# Mutating a nanobody against a Bifidobacterium helix-turn-helix protein

Our target was a helix-turn-helix protein from Bifidobacterium: MKTLSSFCKAMAQIMRSRMAFHDITQSEMAEAIGISQSQLSKILRAERTIDLETFEAFCETLGESTADLVKDGESIAERTKETNPDRYQPAAKFSLVEDNTRMIITRTACDE

The starting nanobody, numbered sequentially along its chain, was: EVQLVESGGGLVQAGGSLRLSCVASGIDIDFNLMAWYRQPPGNERDWVATILLGSTRYADSVKGRFTVSRDNAKNTLYLQMNSLEPEDTATYYCWDDENQIWGQGTLVTVSS

The predicted pose of the binder on its target:
Amino acid sequence: MKTLSSFCKAMAQIMRSRMAFHDITQSEMAEAIGISQSQLSKILRAERTIDLETFEAFCETLGESTADLVKDGESIAERTKETNPDRYQPAAKFSLVEDNTRMIITRTACDE
Amino acid sequence: EVQLVESGGGLVQAGGSLRLSCVASGIDIDFNLMAWYRQPPGNERDWVATILLGSTRYADSVKGRFTVSRDNAKNTLYLQMNSLEPEDTATYYCWDDENQIWGQGTLVTVSS
Repeated sequence: MKTLSSFCKAMAQIMRSRMAFHDITQSEMAEAIGISQSQLSKILRAERTIDLETFEAFCETLGESTADLVKDGESIAERTKETNPDRYQPAAKFSLVEDNTRMIITRTACDE
Repeated sequence: EVQLVESGGGLVQAGGSLRLSCVASGIDIDFNLMAWYRQPPGNERDWVATILLGSTRYADSVKGRFTVSRDNAKNTLYLQMNSLEPEDTATYYCWDDENQIWGQGTLVTVSS
């Protein structure tokens, strides 16, 4: 089974926390954003990714900024990278890096 | 392993103040939804306050008198309780929503 990236797991954590902060149930949120409770549950457990339109609807339901939630998720994922690099899971398989004076594609480091 | 340890409870006269502490070990709590609950003698555990990052919420019965805060450097959650009333008498518990764990509680007794 494919595990989701550290950022996706962080976003799932932030989404769970925001729902709990606002006292909204998974059933209420699923109805508000137009997906099944089963699909939302998988997203919140980081077993399934969330698409951008669904994420936008999630934030609109809570009256929260999409940029703010993403920033919080990035902070959590960065904390994992800094404190537990062996557990850090990037999303990209390859990335551009500078080699001498040019950008080249190289395999992205993942949990080794 | 995550552990939450409350302290700062005791006997105080009505109108007085106390500050409760909840020290977390095993994880950083600054990205987690954290809460204070209290259990009056012979009653169920009642929600008191919630903090998530920079956002706080309070039960109506404590608004304006209680303040939840945290100190990231000490990995510690606080509850500042002012203008205490006899009905605030309870065992106060710290809650970490991400890990679904309680502390052991600290007893606050407010005498008239």

Every structure and every effect on binding described here was predicted by computation, and none was measured.

## F31Y

Once F31Y was in the sequence, predicted affinity was lower. In the nanobody's CDR1, F31 had rested against the target's S75, I76 and R79. Tyrosine kept S75 and I76 but lost R79, so perhaps the added hydroxyl shifted the ring in this setting. The starting design remained the parent sequence.

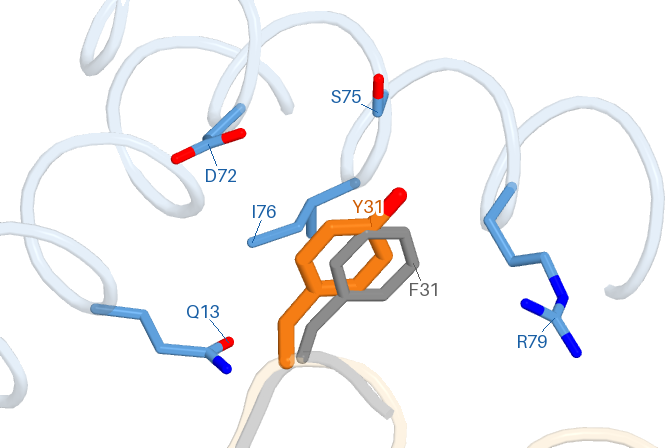
Here is F31Y, with the old side chain in gray, the new one in orange, and target residues including S75, I76 and R79 in blue. In every panel, a dashed line is a polar contact in that particular model; only those that persist from model to model count as bonds in the text.

## F31A/L53W

Next came F31A/L53W, and its consequence was far worse predicted binding. In the parent sequence, F31 lay along the target helix bearing S75, I76 and R79, while L53 in CDR2 touched the target's D72. The mutant could not be placed reliably, so we had no new contacts to compare. Removing one ring may have left a gap, or adding a larger one may have caused crowding.

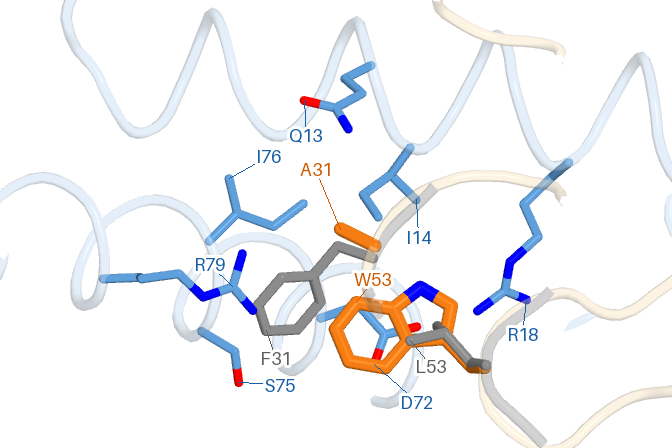
F31A/L53W is shown with the target's I14, D72, S75, I76 and R79.

## L33H

The short version for L33H: much worse predicted binding. L33, in CDR1, had nestled against the target's S17, A20 and F21, a largely nonpolar patch. With histidine there, no trustworthy binding arrangement emerged. A plausible reading is that a polar ring was a poor substitute for leucine against a methyl group and a phenyl ring.

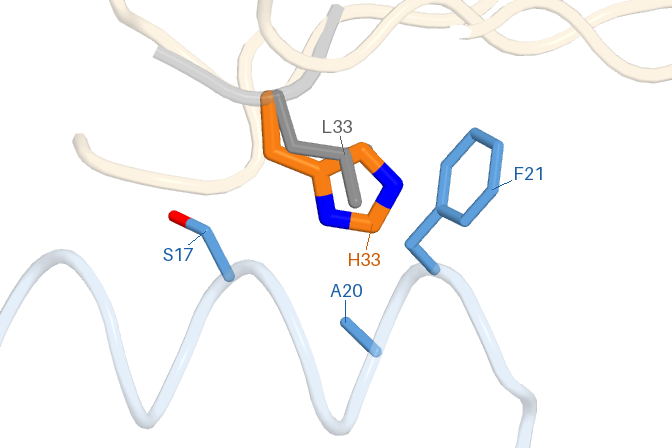
The L33H mutant is laid onto the parent's pose, beside the target's S17, A20 and F21.

## R57K

With R57K in place, predicted affinity was higher. This CDR2 arginine had leaned on the target's F21, donated a hydrogen bond to that residue's backbone and formed a salt bridge with the target's D23. Lysine, also long and positively charged, did all the same things, so the contacts did not explain the gain. This mutant became the parent sequence.

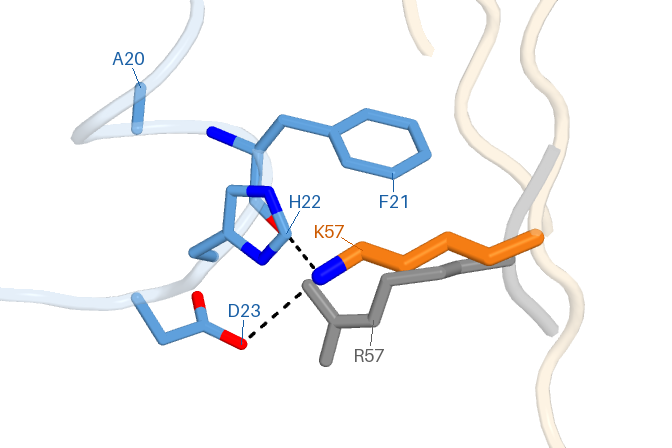
R57K appears with the target's A20, F21, H22 and D23.

## F31L

For F31L, made on that new parent, the consequence was a large loss in predicted binding. Leucine still touched the target's S75 and I76 but no longer reached R79, while the nanobody's D28 moved into closer contact with that arginine. In this background, the smaller side chain may have covered the helix less well than phenylalanine had.

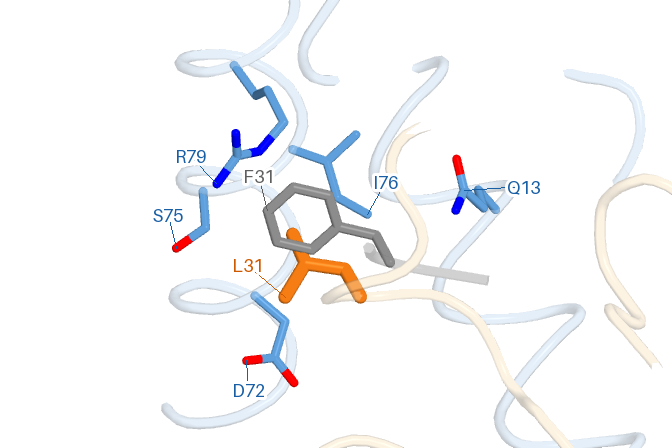
F31L is seen near the target's S75, I76 and R79.

## F31Y/L33F

The short version for F31Y/L33F: binding was predicted to be far weaker. In the parent's CDR1, F31 met the target's S75, I76 and R79, and L33 met its S17, A20 and F21. The mutant had no dependable placement. Both side chains had grown, which made crowding a reasonable guess, but we could not say how much was due to L33F.

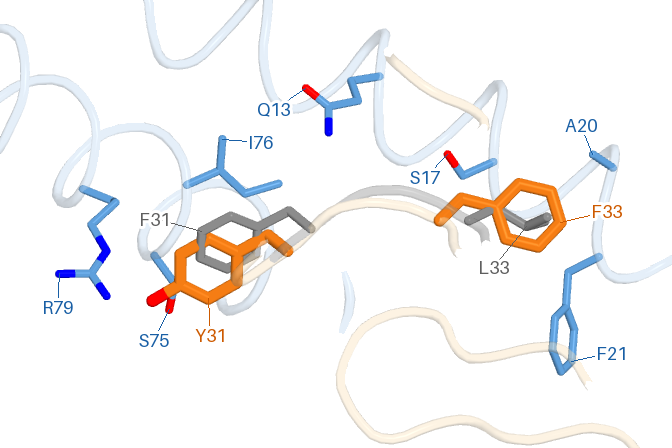
F31Y/L33F is drawn with the target's S17, A20, F21, S75, I76 and R79.

## D97T

Once D97T was introduced, computed affinity fell. D97, in CDR3, had only grazed the target's A20, and threonine made no lasting contact with the target. So small a change at the interface hardly explained the loss. The aspartate may have helped to shape its own loop.

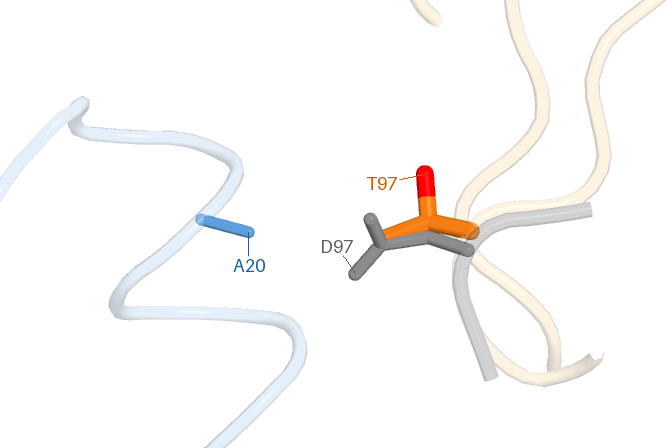
D97T is shown beside the target's A20.

## S55F

Then there was S55F, for which predicted binding worsened sharply. The small CDR2 serine had sat against the target's F21. You might expect a second aromatic ring to pair well with that one, but the mutant yielded no convincing complex. There may have been too little room, since the nanobody's L33, T50, L52 and K57 also gathered around that target residue.

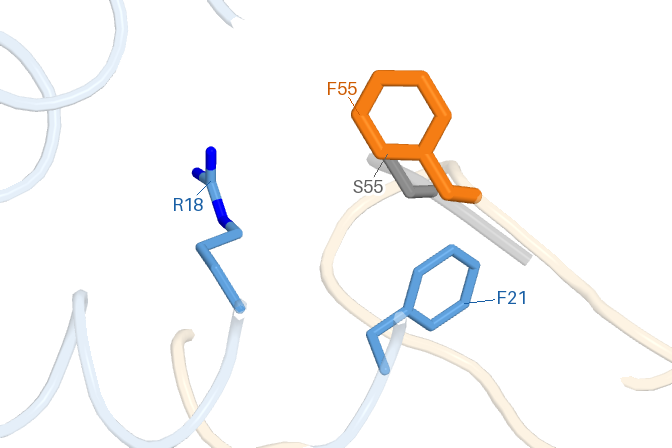
S55F appears with the target's R18 and F21.

## S55G

In short, for S55G: much worse predicted binding as well. Glycine removed the side chain that had touched the target's F21, and again the nanobody could not be positioned with confidence. The lost contact could have mattered, as could a more flexible CDR2 backbone. Taken together with S55F, this suggested a position suited to a small side chain.

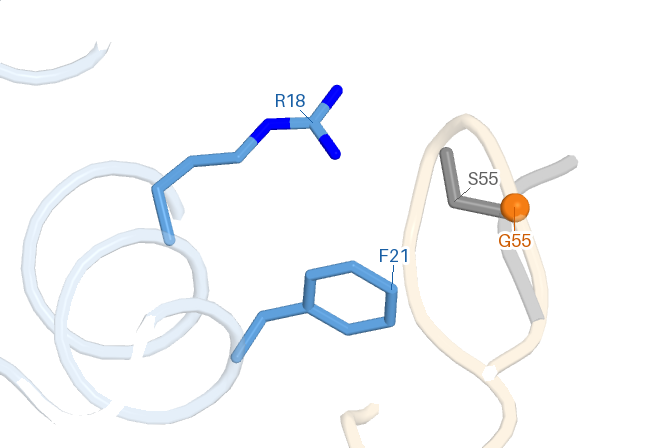
The S55G mutant is laid onto the parent's pose, near the target's R18 and F21.

## L33I/D97R

With L33I/D97R in the sequence, predicted affinity was far lower. L33 had fitted against the target's S17, A20 and F21, and D97 had brushed A20, but where the mutant sat was uncertain. Isoleucine branches closer to the backbone than leucine, and arginine brings bulk and the opposite charge to aspartate. Either could have disturbed the fit. The parent sequence still carried only R57K.

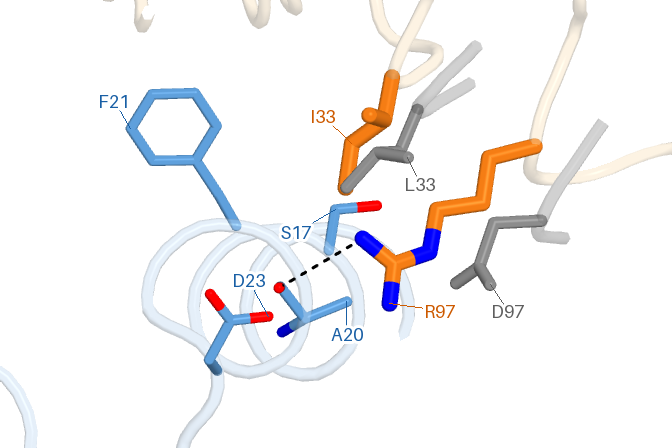
L33I/D97R is shown with the target's S17, A20, F21 and D23.

## L53F

That brought us to L53F, whose consequence was better predicted binding. Leucine at this CDR2 position had touched only the target's D72. Phenylalanine kept that contact and also reached the target's I14 and I76. The gain probably came from laying a broader nonpolar surface against those isoleucines. L53F joined R57K in the parent sequence.

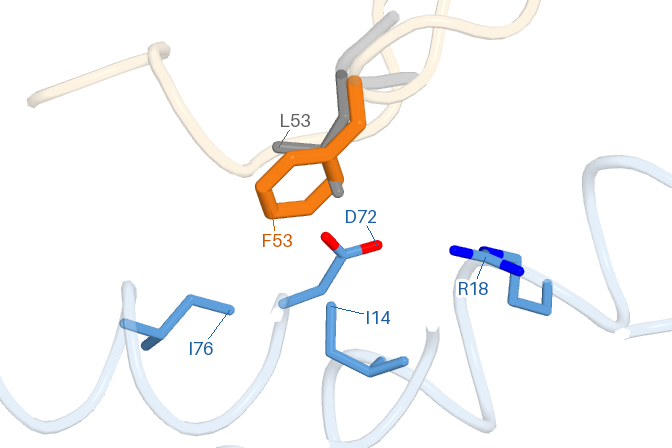
L53F is seen among the target's I14, R18, D72 and I76.

## E98Q

The short version for E98Q: binding was expected to be worse. In CDR3, E98 had lain against the target's Q13 and formed a salt bridge with its R16. Glutamine preserved the Q13 contact but lost the bridge. Because the two side chains are nearly the same shape, the comparison pointed to the negative charge as the useful feature.

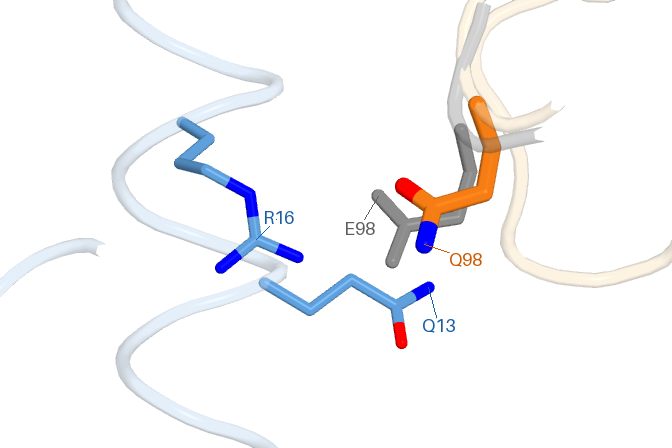
E98Q appears with the target's Q13 and R16.

## I29V/D97F

Once I29V/D97F was in the sequence, predicted affinity was about the same. Neither isoleucine nor valine at CDR1 position 29 engaged the target consistently. In CDR3, where aspartate had only skimmed the target's A20, phenylalanine settled against R16, S17 and A20. Notice that the added contact brought no net benefit, perhaps because losing the aspartate or trimming residue 29 offset it. Neither mutation was carried forward.

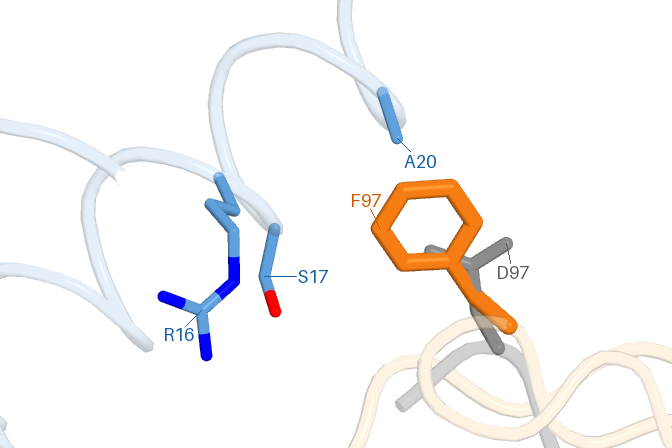
D97F is shown with the target's R16, S17 and A20.

## N32D/T50V

As for N32D/T50V, modelled binding became much worse. Residue 32 in CDR1 still hydrogen-bonded to the target's Q13, and residue 50 in CDR2 still touched the target's F21, so the contacts left the result unexplained. A new charge at the interface or the loss of threonine's hydroxyl might have been costly, but neither mutation was tried alone.

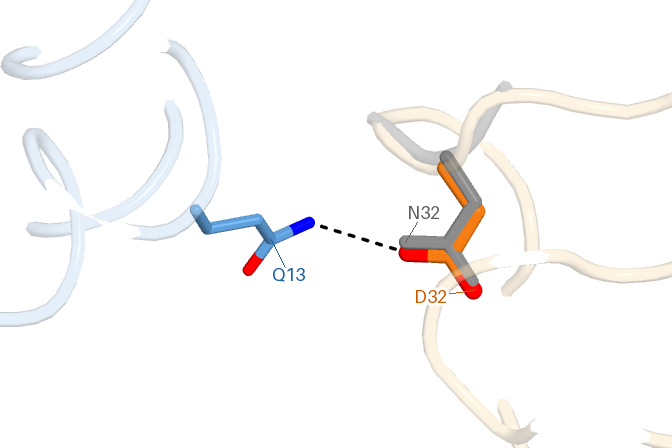
N32D is drawn beside the target's Q13.

## F53L/S55A

In brief, for F53L/S55A: binding was predicted to be weaker. Returning to leucine at position 53 gave up the target's I14 and I76 and left only D72, while alanine at 55 touched the target's F21 as serine had. The loss was consistent with the earlier benefit of the ring at 53, though alanine's share was unclear. The parent sequence kept F53 and S55.

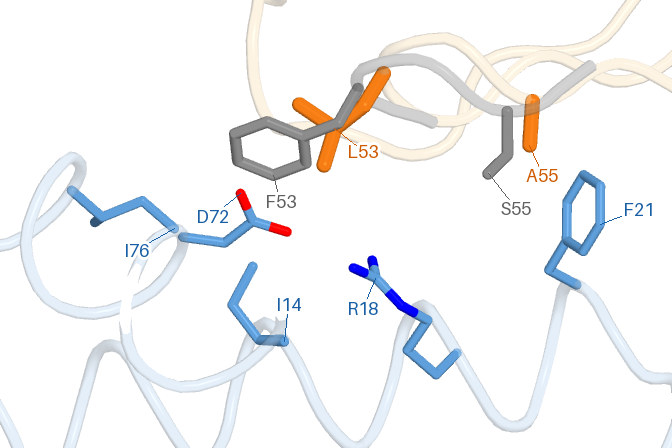
F53L/S55A appears with the target's I14, F21, D72 and I76.

## F31Y

With F31Y added to the parent sequence carrying L53F/R57K, predicted affinity was essentially unchanged. This time tyrosine matched phenylalanine in touching the target's S75, I76 and R79. Recall that in the starting design the same mutation had lost R79 and fared worse, so its effect seemed to depend on the surrounding residues. The parent sequence stayed as it was.

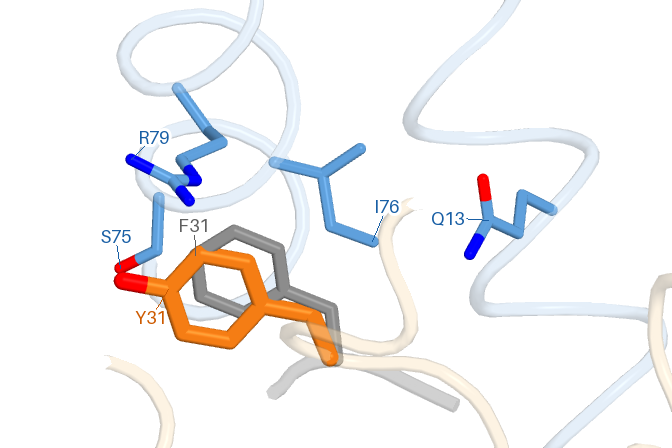
F31Y is shown with the target's Q13, S75, I76 and R79.

## F53H

In the case of F53H, predicted binding worsened. Histidine stayed against the target's D72 and added a hydrogen bond to it, but let go of I14 and I76. Elsewhere, the nanobody's F31 picked up the target's I14 and D72, while its L33 lost the target's S17. Apparently the new interactions did not make up for a nonpolar ring against the isoleucines.

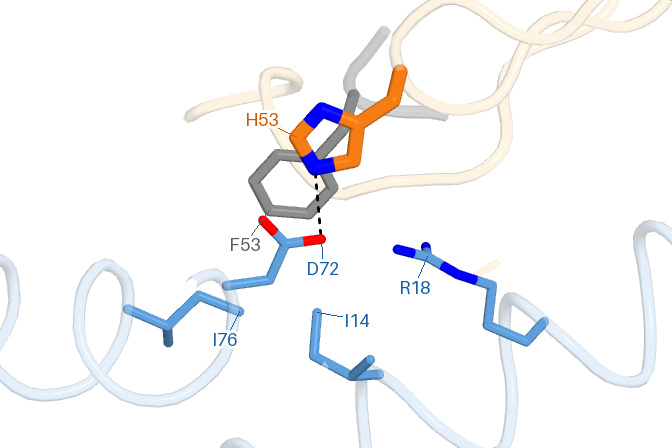
F53H is seen with the target's I14, R18, D72 and I76.

## F31L/M34I

The short version for F31L/M34I: better predicted binding. Both positions lay in CDR1. Leucine at 31 now held the target's S75, I76 and R79, as phenylalanine had, while residue 34 had no persistent target contact before or after. The nanobody's D28 also drew up against the target's R79, and its L52 reached the target's I14.

Remember that F31L had earlier lost R79 and done badly. Isoleucine at 34 may have adjusted the loop from within, but F53 had also arrived in the meantime, so no single mutation could take the credit. Both mutations were carried forward.

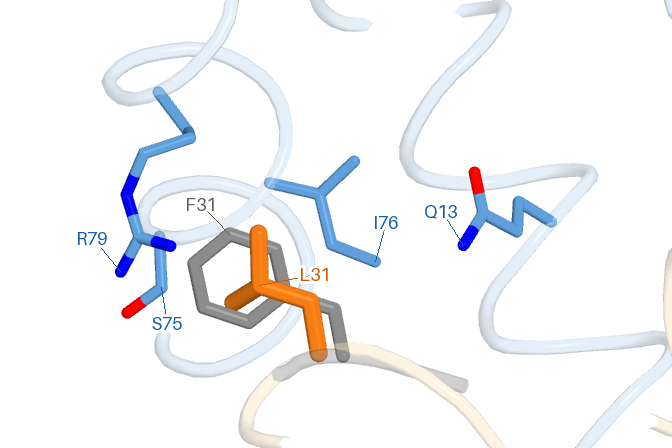
F31L appears with the target's Q13, S75, I76 and R79.

## F31L/M34I/L53F/R57K

The best design overall carried these four mutations. It was predicted to bind far better than the starting nanobody, with a confidently modelled interface.

Its sequence was: EVQLVESGGGLVQAGGSLRLSCVASGIDIDLNLIAWYRQPPGNERDWVATILFGSTKYADSVKGRFTVSRDNAKNTLYLQMNSLEPEDTATYYCWDDENQIWGQGTLVTVSS

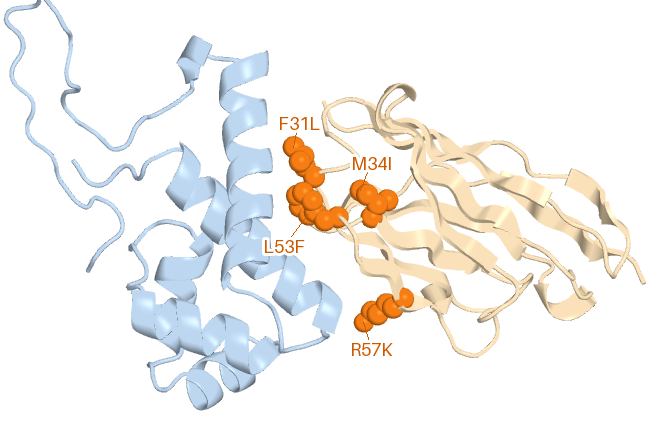
The whole final complex is shown with the target in pale blue, the nanobody in pale orange, and the side chains that differ from the start as orange spheres.

So what did this target want from a binder? The predictions favored close coverage of two largely nonpolar patches. Around the target's F21 stood the nanobody's L33, T50, L52, S55 and K57, with leucine preferred at 33 and a small serine at 55. At the target's I14 and I76, the predictions favored phenylalanine at nanobody position 53 over leucine or histidine. Alongside it they favored a sizeable hydrophobic residue at 31, whose best identity depended on the rest of the sequence.

Around those patches, the favored design matched the target's charges. The nanobody's D28 and D30 paired with the target's R79, its E98 with the target's R16, and its K57, preferred over arginine, with the target's D23. The nanobody's N32 supplied a hydrogen bond to the target's Q13.

On the binder, the predictions argued against histidine at 33 or 53, phenylalanine or glycine at 55, threonine at 97, removing the charge at 98, and the N32D/T50V pair. They also gave no automatic reward for added contact, and they showed that a mutation that lowered predicted binding in one sequence could be part of an improvement in another.